Side-chain chemistry at a nanobody interface with a clostridial DNA metabolism protein

How does a binder cover a surface that mixes hydrophobic side chains, positive charges and bare backbone? This site on a DNA metabolism protein from Clostridia posed that problem, with helices lying beside a glycine-rich loop.

Target sequence: MNQEKRILVCEDSMEGIFSAVYDGWKECAGGCKVNIQTSFPVSMELFTSYREIATDQSKAGKVMRTILMRLGSEVYEQICLAAASADEDRGTAIYYVLHRALGGGRCEKRVMEALADPYVSRVAKMALCVKREYHHYFGFVRFREIGGRFLLAKIQPGNDILSLMALHFSNRFPNENWVIYDEKRQKALCHEKGKECVMRKEVRIQVPGSAVGDMGEYEELWQTFCDSISIEARRNEKLQKQMLALHFRSNMPEFSVKG

Starting nanobody: EVQLVESGGGLVQPGGSLRLSCAASGFGFASSTMSWVRQAPGKGLEWVATIYIYDGSIDYVDSVKGRFTISRDNAKKSLYLQMNSLRAEDTAVYYCAKIFPYEPGNPSRGQGTLVTVSS

Folding the sequences together gives this model.
């Protein structure tokens, strides 16, 4: 029997990937080569087992904190940036880079210098691509004022950069209500004046026409959106605060108010 | 259930050789990075050698390079450490280990095998 394959299928998110890293490492069964993906294949492959991995914020947090504390902020930033990539192999590449860095008896803080390793090279490339993309959006995001109530920007990023933008735009527009909407992923990063950012999933935003009679429609849209955001934030408030803080810490050395 | 059983330790004179073995069960051995660690009397754990899953690459602590060889047999689910040119400072309990870094104080390792190097 040739090498059997285990595919861990997780949520398309940083937290989903790190939950799969945790479970894949803990539960290596049967001598299988482990892959991490965010989607099931159209058809199942022979000699391949599939396991769905539930997103677990505690497990993801343990992985993220371990990377940060034992490998340092530079490696942590590159791993988190790679996890935000749209590339389907990002989970697998991260998994094996972490085994290289943490799987032995000592921590390899210089792991990302080993560019001859194809997984290290892939993580480095994905991290660079994600970093270039969100830097572009710092100068490119165009807000429209909606009904005098909030600022709305719509983007279609290739990578999942929305959470990476929270600190920058909170510092730029601290006294404004604003929404940055990722149309591709149907996610919104929402900021209400005086409150912390909130991520809202499965959101569809349509911007009404510019006719004057649309003012009441804008106000109604904002009220509905705020009600939806408030309910979601309250339901997941502790988890959202914990995970967004980890994203901040991991992704913010470059985005500090000093920079 | 992860089980690791080390064997092959004993008393040996300086310059001698020993081969340590580790029988593994209860996990995907071929898909696991495996290590040898050791603990000298009255001291903390010291990493010795690792064989990695990603490309089969091998790394050693500097003090054993050229003298020790780690190897694995995936069919037998066994990890080995060939120790040559042994020195008194190699005296320790040797453990086979599967590292899980995300929980403090929770590496999977066996009971160890004692290596004593004495004239």
């Amino acid at each position: 029997m040739n090498q059997e394959k285990r595919i861990l299928v997780c949520e398309d998110s940083m937290e989903g990937i790190f939950s799969a890293v945790y479970d894949g490492w803990k539960e290596c069964a049967g001598g299988c080569k482990v892959n991490i993906q965010t989607s099931f294949p159209v058809s199942m492959e022979l000699f391949t087992s599939y396991r769905e991995i539930a997103t677990d914020q505690s497990k993801a947090g343990k992985v993220m904190r371990t990377i940060l504390m034992r490998l340092g902020s530079e490696v942590y930033e590159q791993i988190c940036l790679a996890a935000a990539s749209a590339d389907e192999d990002r989970g697998t590449a991260i998994y094996y880079v972490l085994h290289r860095a943490l799987g032995g008896g000592r921590c390899e803080k210089r792991v990302m210098e080993a560019l001859a390793d194809p997984y290290v090279s892939r993580v480095a490339k994905m991290a660079l691509c994600v970093k270039r993309e969100y830097h572009h959006y710092f100068g490119f995001v165009r807000f429209r004022e909606i009904g005098g109530r909030f600022l709305l920007a719509k983007i279609q990023p290739g990578n999942d950069i929305l959470s990476l933008m929270a600190l920058h735009f909170s510092n730029r527009f601290p006294n404004e209500n604003w929404v940055i909407y990722d149309e591709k992923r149907q996610k919104a990063l929402c900021h209400e004046k005086g409150k912390e950012c909130v991520m809202r999933k499965e959101v569809r935003i349509q911007v009404p026409g510019s006719a004057v009679g649309d003012m009441g429609e804008y106000e109604e849209l904002w009220q509905t959106f705020c009600d939806s955001i408030s309910i979601e934030a309250r339901r997941n408030e502790k988890l959202q605060k914990q995970m967004l803080a980890l994203h901040f810490r991991s992704n913010m050395p470059e985005f500090s108010v000093k920079g | 259930e992860v089980q690791l059983v080390e064997s092959g330790g004993g008393l040996v004179q300086p310059g001698g050789s020993l081969r340590l073995s580790c029988a593994a069960s209860g996990f995907g051995f071929a898909s696991s990075t495996m290590s040898w660690v050791r603990q000298a009397p009255g001291k903390g754990l010291e990493w010795v050698a690792t064989i990695y899953i990603y490309d089969g690459s091998i790394d050693y602590v500097d003090s054993v390079k050229g003298r020790f060889t780690i190897s694995r047999d995936n069919a037998k689910k066994s990890l080995y450490l060939q120790m040559n040119s042994l020195r008194a400072e190699d005296t320790a309990v040797y453990y086979c280990a599967k590292i899980f870094p995300y929980e403090p104080g929770n590496p999977s390792r066996g009971q160890g095998t004692l290596v004593t190097v004495s004239s």

Every structure and outcome here was predicted, and none was measured. Numbering is sequential along each chain and follows no antibody scheme. Each design was compared with the parent sequence, meaning the best one up to that point.

The first design changed glycine 28 to valine and alanine 30 to glutamine in CDR1, and was computed to be unfavorable. Gly28 had formed a backbone hydrogen bond with target Cys28, while Ala30 grazed target Gly31. The variant could not be placed reliably, so strain from the branched valine was only one possible cause.

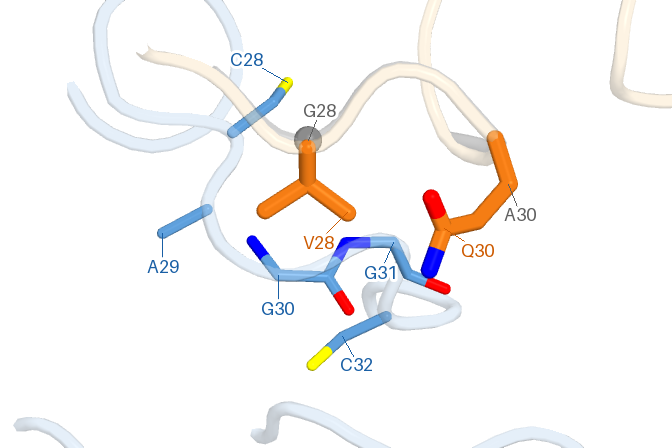
Glycine 28 to valine and alanine 30 to glutamine, overlaid on the parent pose near target Cys28 and Gly31, with old side chains gray, new ones orange and target residues blue. These views use one predicted model apiece and draw its polar contacts as dashes; the description keeps to bonds found in a majority of the models.

Changing serine 31 to lysine in CDR1 and tyrosine 102 to valine in CDR3 was also computed to be unfavorable. Ser31 had made little contact, but Tyr102 had covered a largely hydrophobic patch of target Val21, Tyr22, Trp25, Val63, Thr66 and Leu102. No dependable pose emerged, perhaps because valine was too small to span that patch.

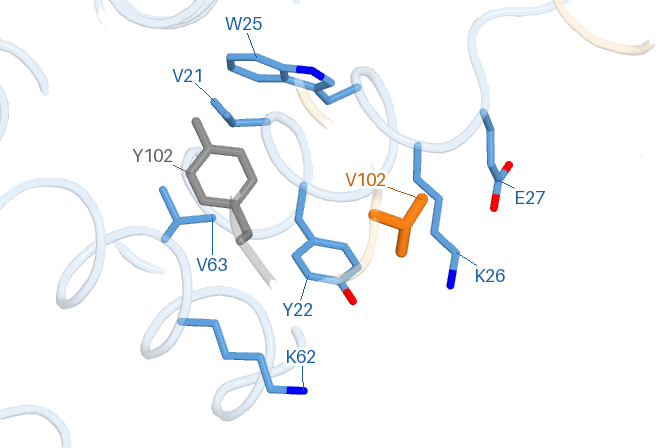
Tyrosine 102 to valine, overlaid on the parent pose near target Val21, Tyr22 and Trp25.

Tyrosine 52 to glycine in CDR2, with tyrosine 102 to phenylalanine, was computed to be favorable and gave a new parent sequence. Position 52 traded packing against target Arg100 for a light touch on Gly103, while Phe102 held all of the patch except Leu102. Binder Thr33 gained a hydrogen bond to the target's Gly103 backbone, although binder Ile53, Tyr54 and Ile99 lost contacts. Removing the bulky ring at 52 may have let the nanobody settle against the target loop, but neither mutation was tested alone.

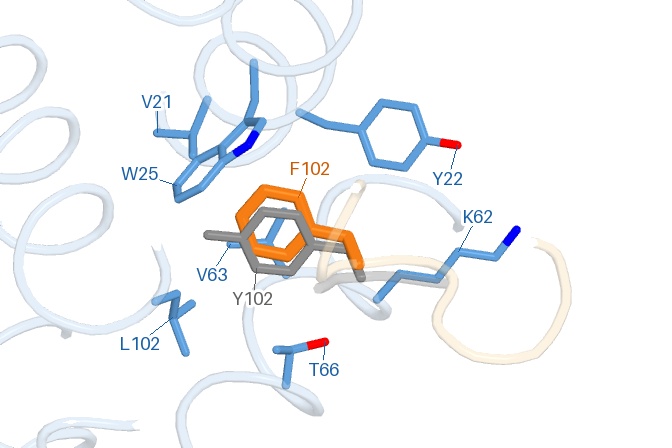
Tyrosine 102 to phenylalanine among target Val21, Tyr22, Trp25, Val63 and Thr66.

The next design combined threonine 50 to histidine in CDR2 with phenylalanine 102 to isoleucine, and was computed to be strongly unfavorable. Thr50 had rested against target Gly105, and Phe102 against the hydrophobic patch. The new contacts were uncertain, but histidine may have crowded the loop, and isoleucine, though hydrophobic, offered no flat ring.

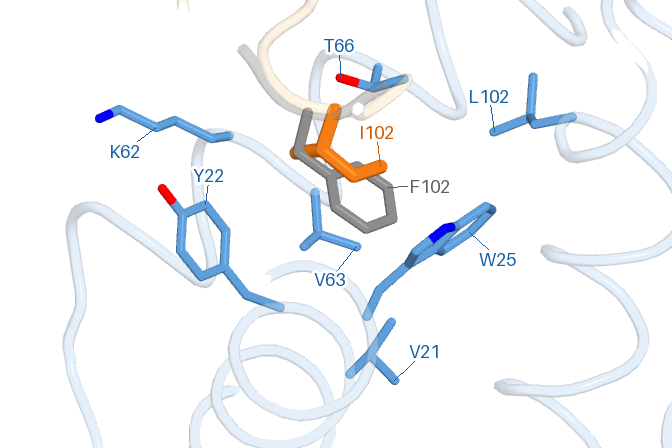
Phenylalanine 102 to isoleucine beside target Tyr22, Trp25 and Val63.

Aspartate 59 to leucine in CDR2 and glutamate 103 to arginine in CDR3 were together computed to be highly unfavorable. Asp59 had lain against target Arg106, while Glu103 had hydrogen-bonded to target Tyr22 and formed a salt bridge with Lys62. No reliable complex was found. Removing acids and adding a positive charge plausibly clashed with these basic neighbors.

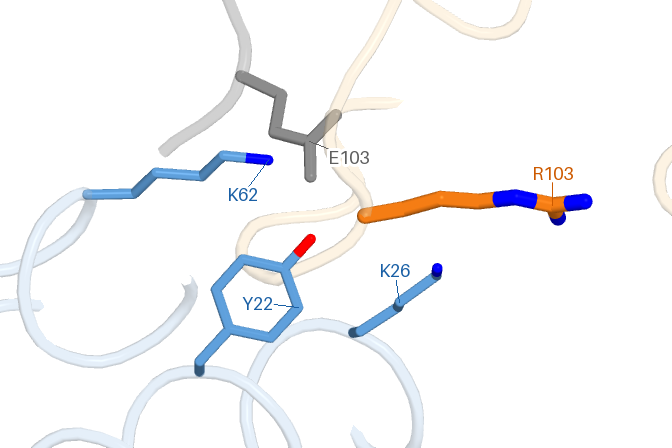
Glutamate 103 to arginine, overlaid on the parent pose near target Tyr22, Lys26 and Lys62.

For serine 57 to glutamate in CDR2 with phenylalanine 102 to glutamine, the computed effect was strongly unfavorable. Ser57 had only brushed target Gly104, whereas Phe102 had packed extensively. The variant's position was unresolved, but a polar amide was probably a poor substitute for a ring against target Val21, Trp25 and Val63.

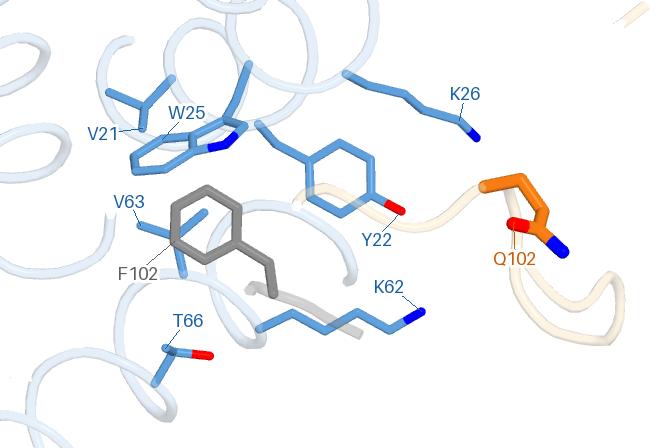
Phenylalanine 102 to glutamine, overlaid on the parent pose near target Val21, Trp25 and Val63.

Mutating glycine 52 to serine and proline 101 to phenylalanine was computed to be very unfavorable. Gly52 had skimmed target Gly103, and Pro101 in CDR3 had nestled against target Trp25 and Leu102. Proline restricts the backbone, so replacing it may have disturbed the shape of CDR3, although there was no trustworthy pose to confirm this.

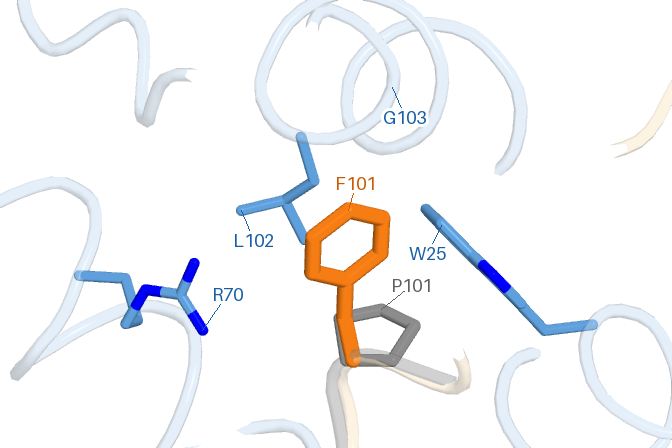
Proline 101 to phenylalanine near target Trp25, Arg70 and Leu102.

Threonine 33 to tyrosine in CDR1, with tyrosine 54 to aspartate in CDR2, was computed to be roughly neutral, and the parent sequence stayed. Tyr33 packed against target His99 and Gly103 in place of threonine's hydrogen bond, and position 54 lost its faint contact with target Tyr96 and His99. The nanobody shifted, letting its Ser35 and Thr50 hydrogen-bond to the target's Gly104 backbone. Gains and losses apparently balanced.

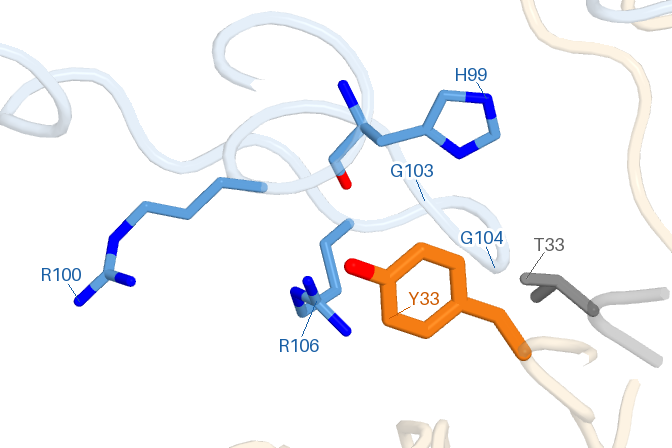
Threonine 33 to tyrosine beside target His99, Gly103 and Gly104.

A design carrying proline 101 to alanine and glutamate 103 to aspartate was computed to be strongly unfavorable. It could not be positioned with confidence. Alanine may have loosened CDR3 where proline had met target Trp25 and Leu102, while aspartate kept the charge that had paired with target Lys62 but shortened its reach.

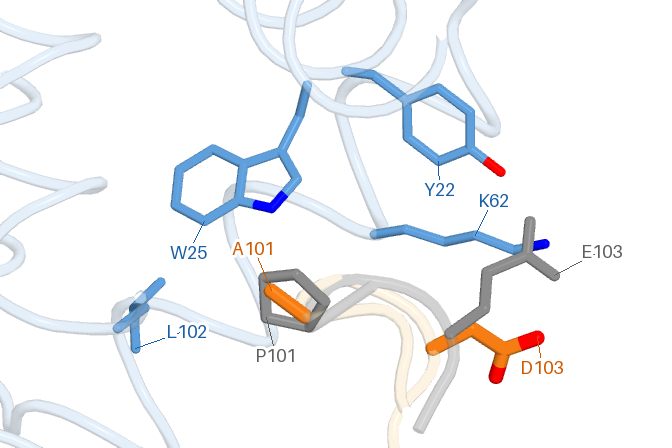
Proline 101 to alanine and glutamate 103 to aspartate, with target Tyr22, Trp25, Lys62 and Leu102.

On its own, isoleucine 58 to threonine in CDR2 was computed to be favorable, and it entered the parent sequence. Ile58 had no steady target contact, and Thr58 only grazed target Gly105 and Arg106. Elsewhere, hydrogen bonds involving backbone appeared between binder Ile53 and target Gly103, binder Ser57 and target Gly105, and binder Pro101 and target Thr66. The benefit therefore seemed indirect, perhaps arising from better alignment of CDR2 along the target loop.

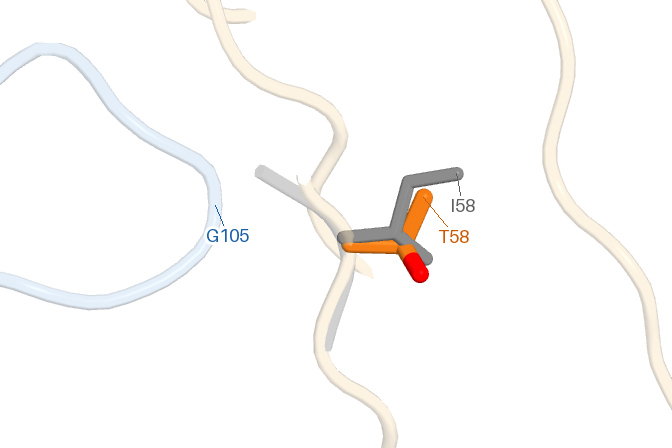
Isoleucine 58 to threonine near target Gly105, with the old binder overlaid on the new pose.

Phenylalanine 100 to arginine and phenylalanine 102 to arginine, both in CDR3, were jointly computed to be highly unfavorable. Phe100 had packed against target Tyr22, Trp25 and Lys26, and Phe102 across the hydrophobic patch. No credible pose remained, consistent with the cost of burying positive charges on a nonpolar surface bordered by lysines.

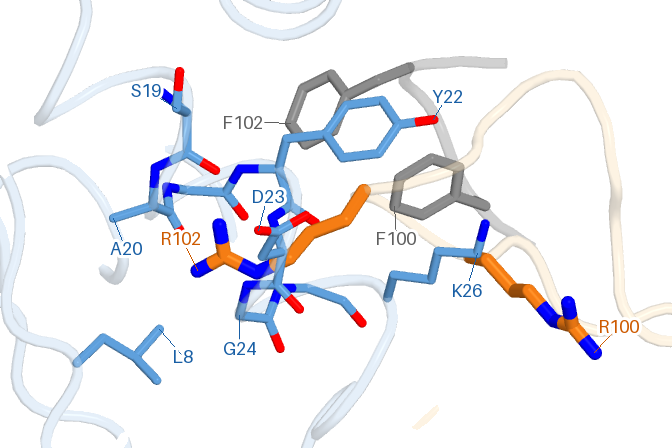
Phenylalanines 100 and 102 to arginine, overlaid on the parent pose near target Val21, Tyr22, Trp25 and Lys26.

With threonine 33 to aspartate and serine 57 to asparagine, the computed outcome was unfavorable. The old residues had hydrogen-bonded to the target backbone at Gly103 and Gly105, respectively. Both bonds disappeared in a shifted pose, as did the one from binder Ile53. Asp33 gained a salt bridge with target Arg106, which Asn57 just reached, and binder Ser35 and Thr50 bonded to target Gly104. These gains apparently did not repay the losses.

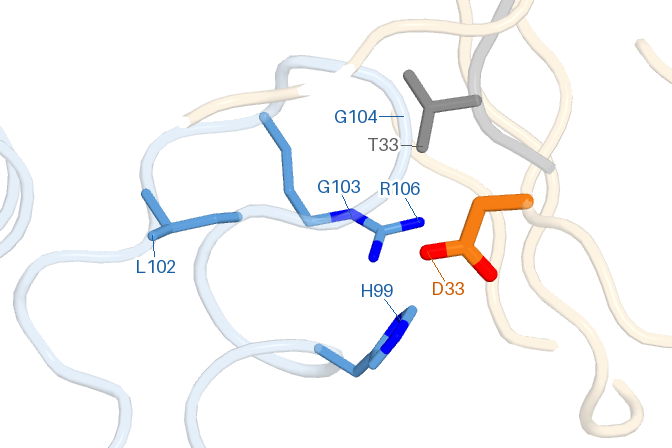
Threonine 33 to aspartate near target Gly103, Gly104 and Arg106.

Serine 31 to tyrosine with phenylalanine 102 to tyrosine was computed to be favorable, and both mutations were carried forward. Ser31 had scarcely reached target Ala29 and Gly30, whereas Tyr31 packed against target Gln3, Cys28 and Gly31. Tyr102 covered the same residues as phenylalanine. The added CDR1 packing was a plausible explanation, though the two contributions were not separated.

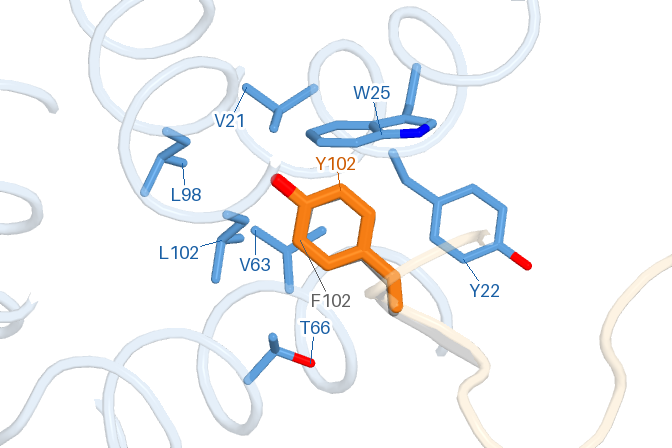
Phenylalanine 102 to tyrosine among target Val21, Tyr22, Trp25 and Leu102.

The single mutation of proline 101 to tyrosine was computed to be strongly unfavorable. Proline's fit against target Trp25 and Leu102 gave way to no well-defined complex. Because designs with phenylalanine and with small alanine here had also fared badly, the loss of proline's compact, constrained ring seemed a better explanation than bulk alone.

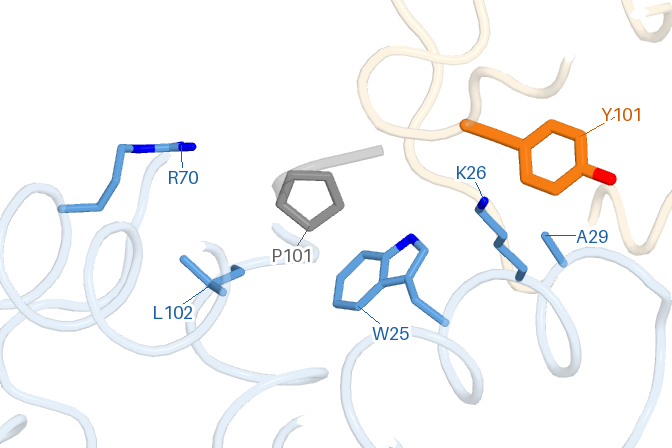
Proline 101 to tyrosine, overlaid on the parent pose near target Trp25, Arg70 and Leu102.

Threonine 33 to isoleucine with glutamate 103 to aspartate was computed to be favorable, and both were kept. Ile33 gave up the hydrogen bond to target Gly103 but still packed there and also reached Trp25, suggesting that nonpolar contact could compensate. Asp103 lost contact with target Tyr22 yet retained the salt bridge to Lys62. Its acceptance here pointed to the loss of proline as the likelier problem when it had been paired with alanine 101.

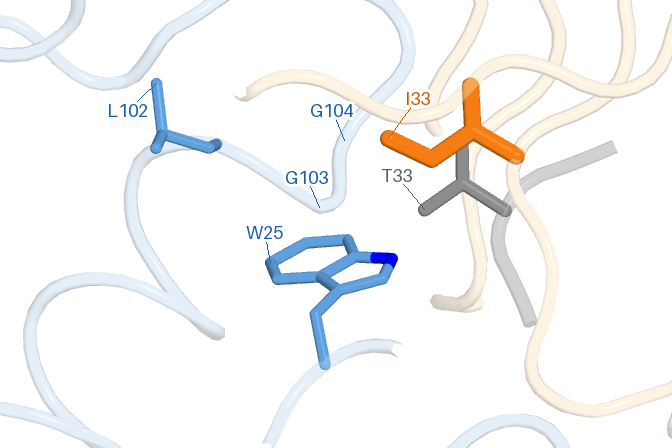
Threonine 33 to isoleucine beside target Trp25, Leu102 and Gly103.

That design was the best overall and was computed to be far more favorable than the start, differing from it by Tyr31, Ile33, Gly52, Thr58 and Asp103.

Final nanobody: EVQLVESGGGLVQPGGSLRLSCAASGFGFAYSIMSWVRQAPGKGLEWVATIGIYDGSTDYVDSVKGRFTISRDNAKKSLYLQMNSLRAEDTAVYYCAKIFPYDPGNPSRGQGTLVTVSS

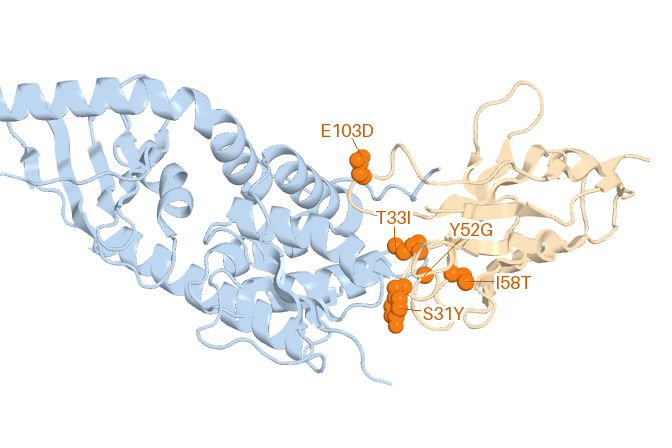
The final complex, with the target pale blue, the binder pale orange and side chains that differ from the start as orange spheres.

Against this target, the predictions favored a CDR3 gathered around target Trp25, with phenylalanine at 100, proline at 101, tyrosine or phenylalanine at 102, and an acid at 103 facing target Lys62. In CDR2 they favored Gly52 and Thr58, with binder Ile53 and Ser57 hydrogen-bonding to the backbone of the glycine-rich loop and Asp59 beside target Arg106. In CDR1 they favored keeping Gly28, with Tyr31 and Ile33 supplying packing. Most of these preferences rested on paired mutations, and only those at 58 and 101 were isolated. The predictions argued against replacing Pro101, putting a nonaromatic residue at 102, adding positive charge to CDR3, or trading the hydrogen bonds to target Gly103 and Gly105 for a new salt bridge.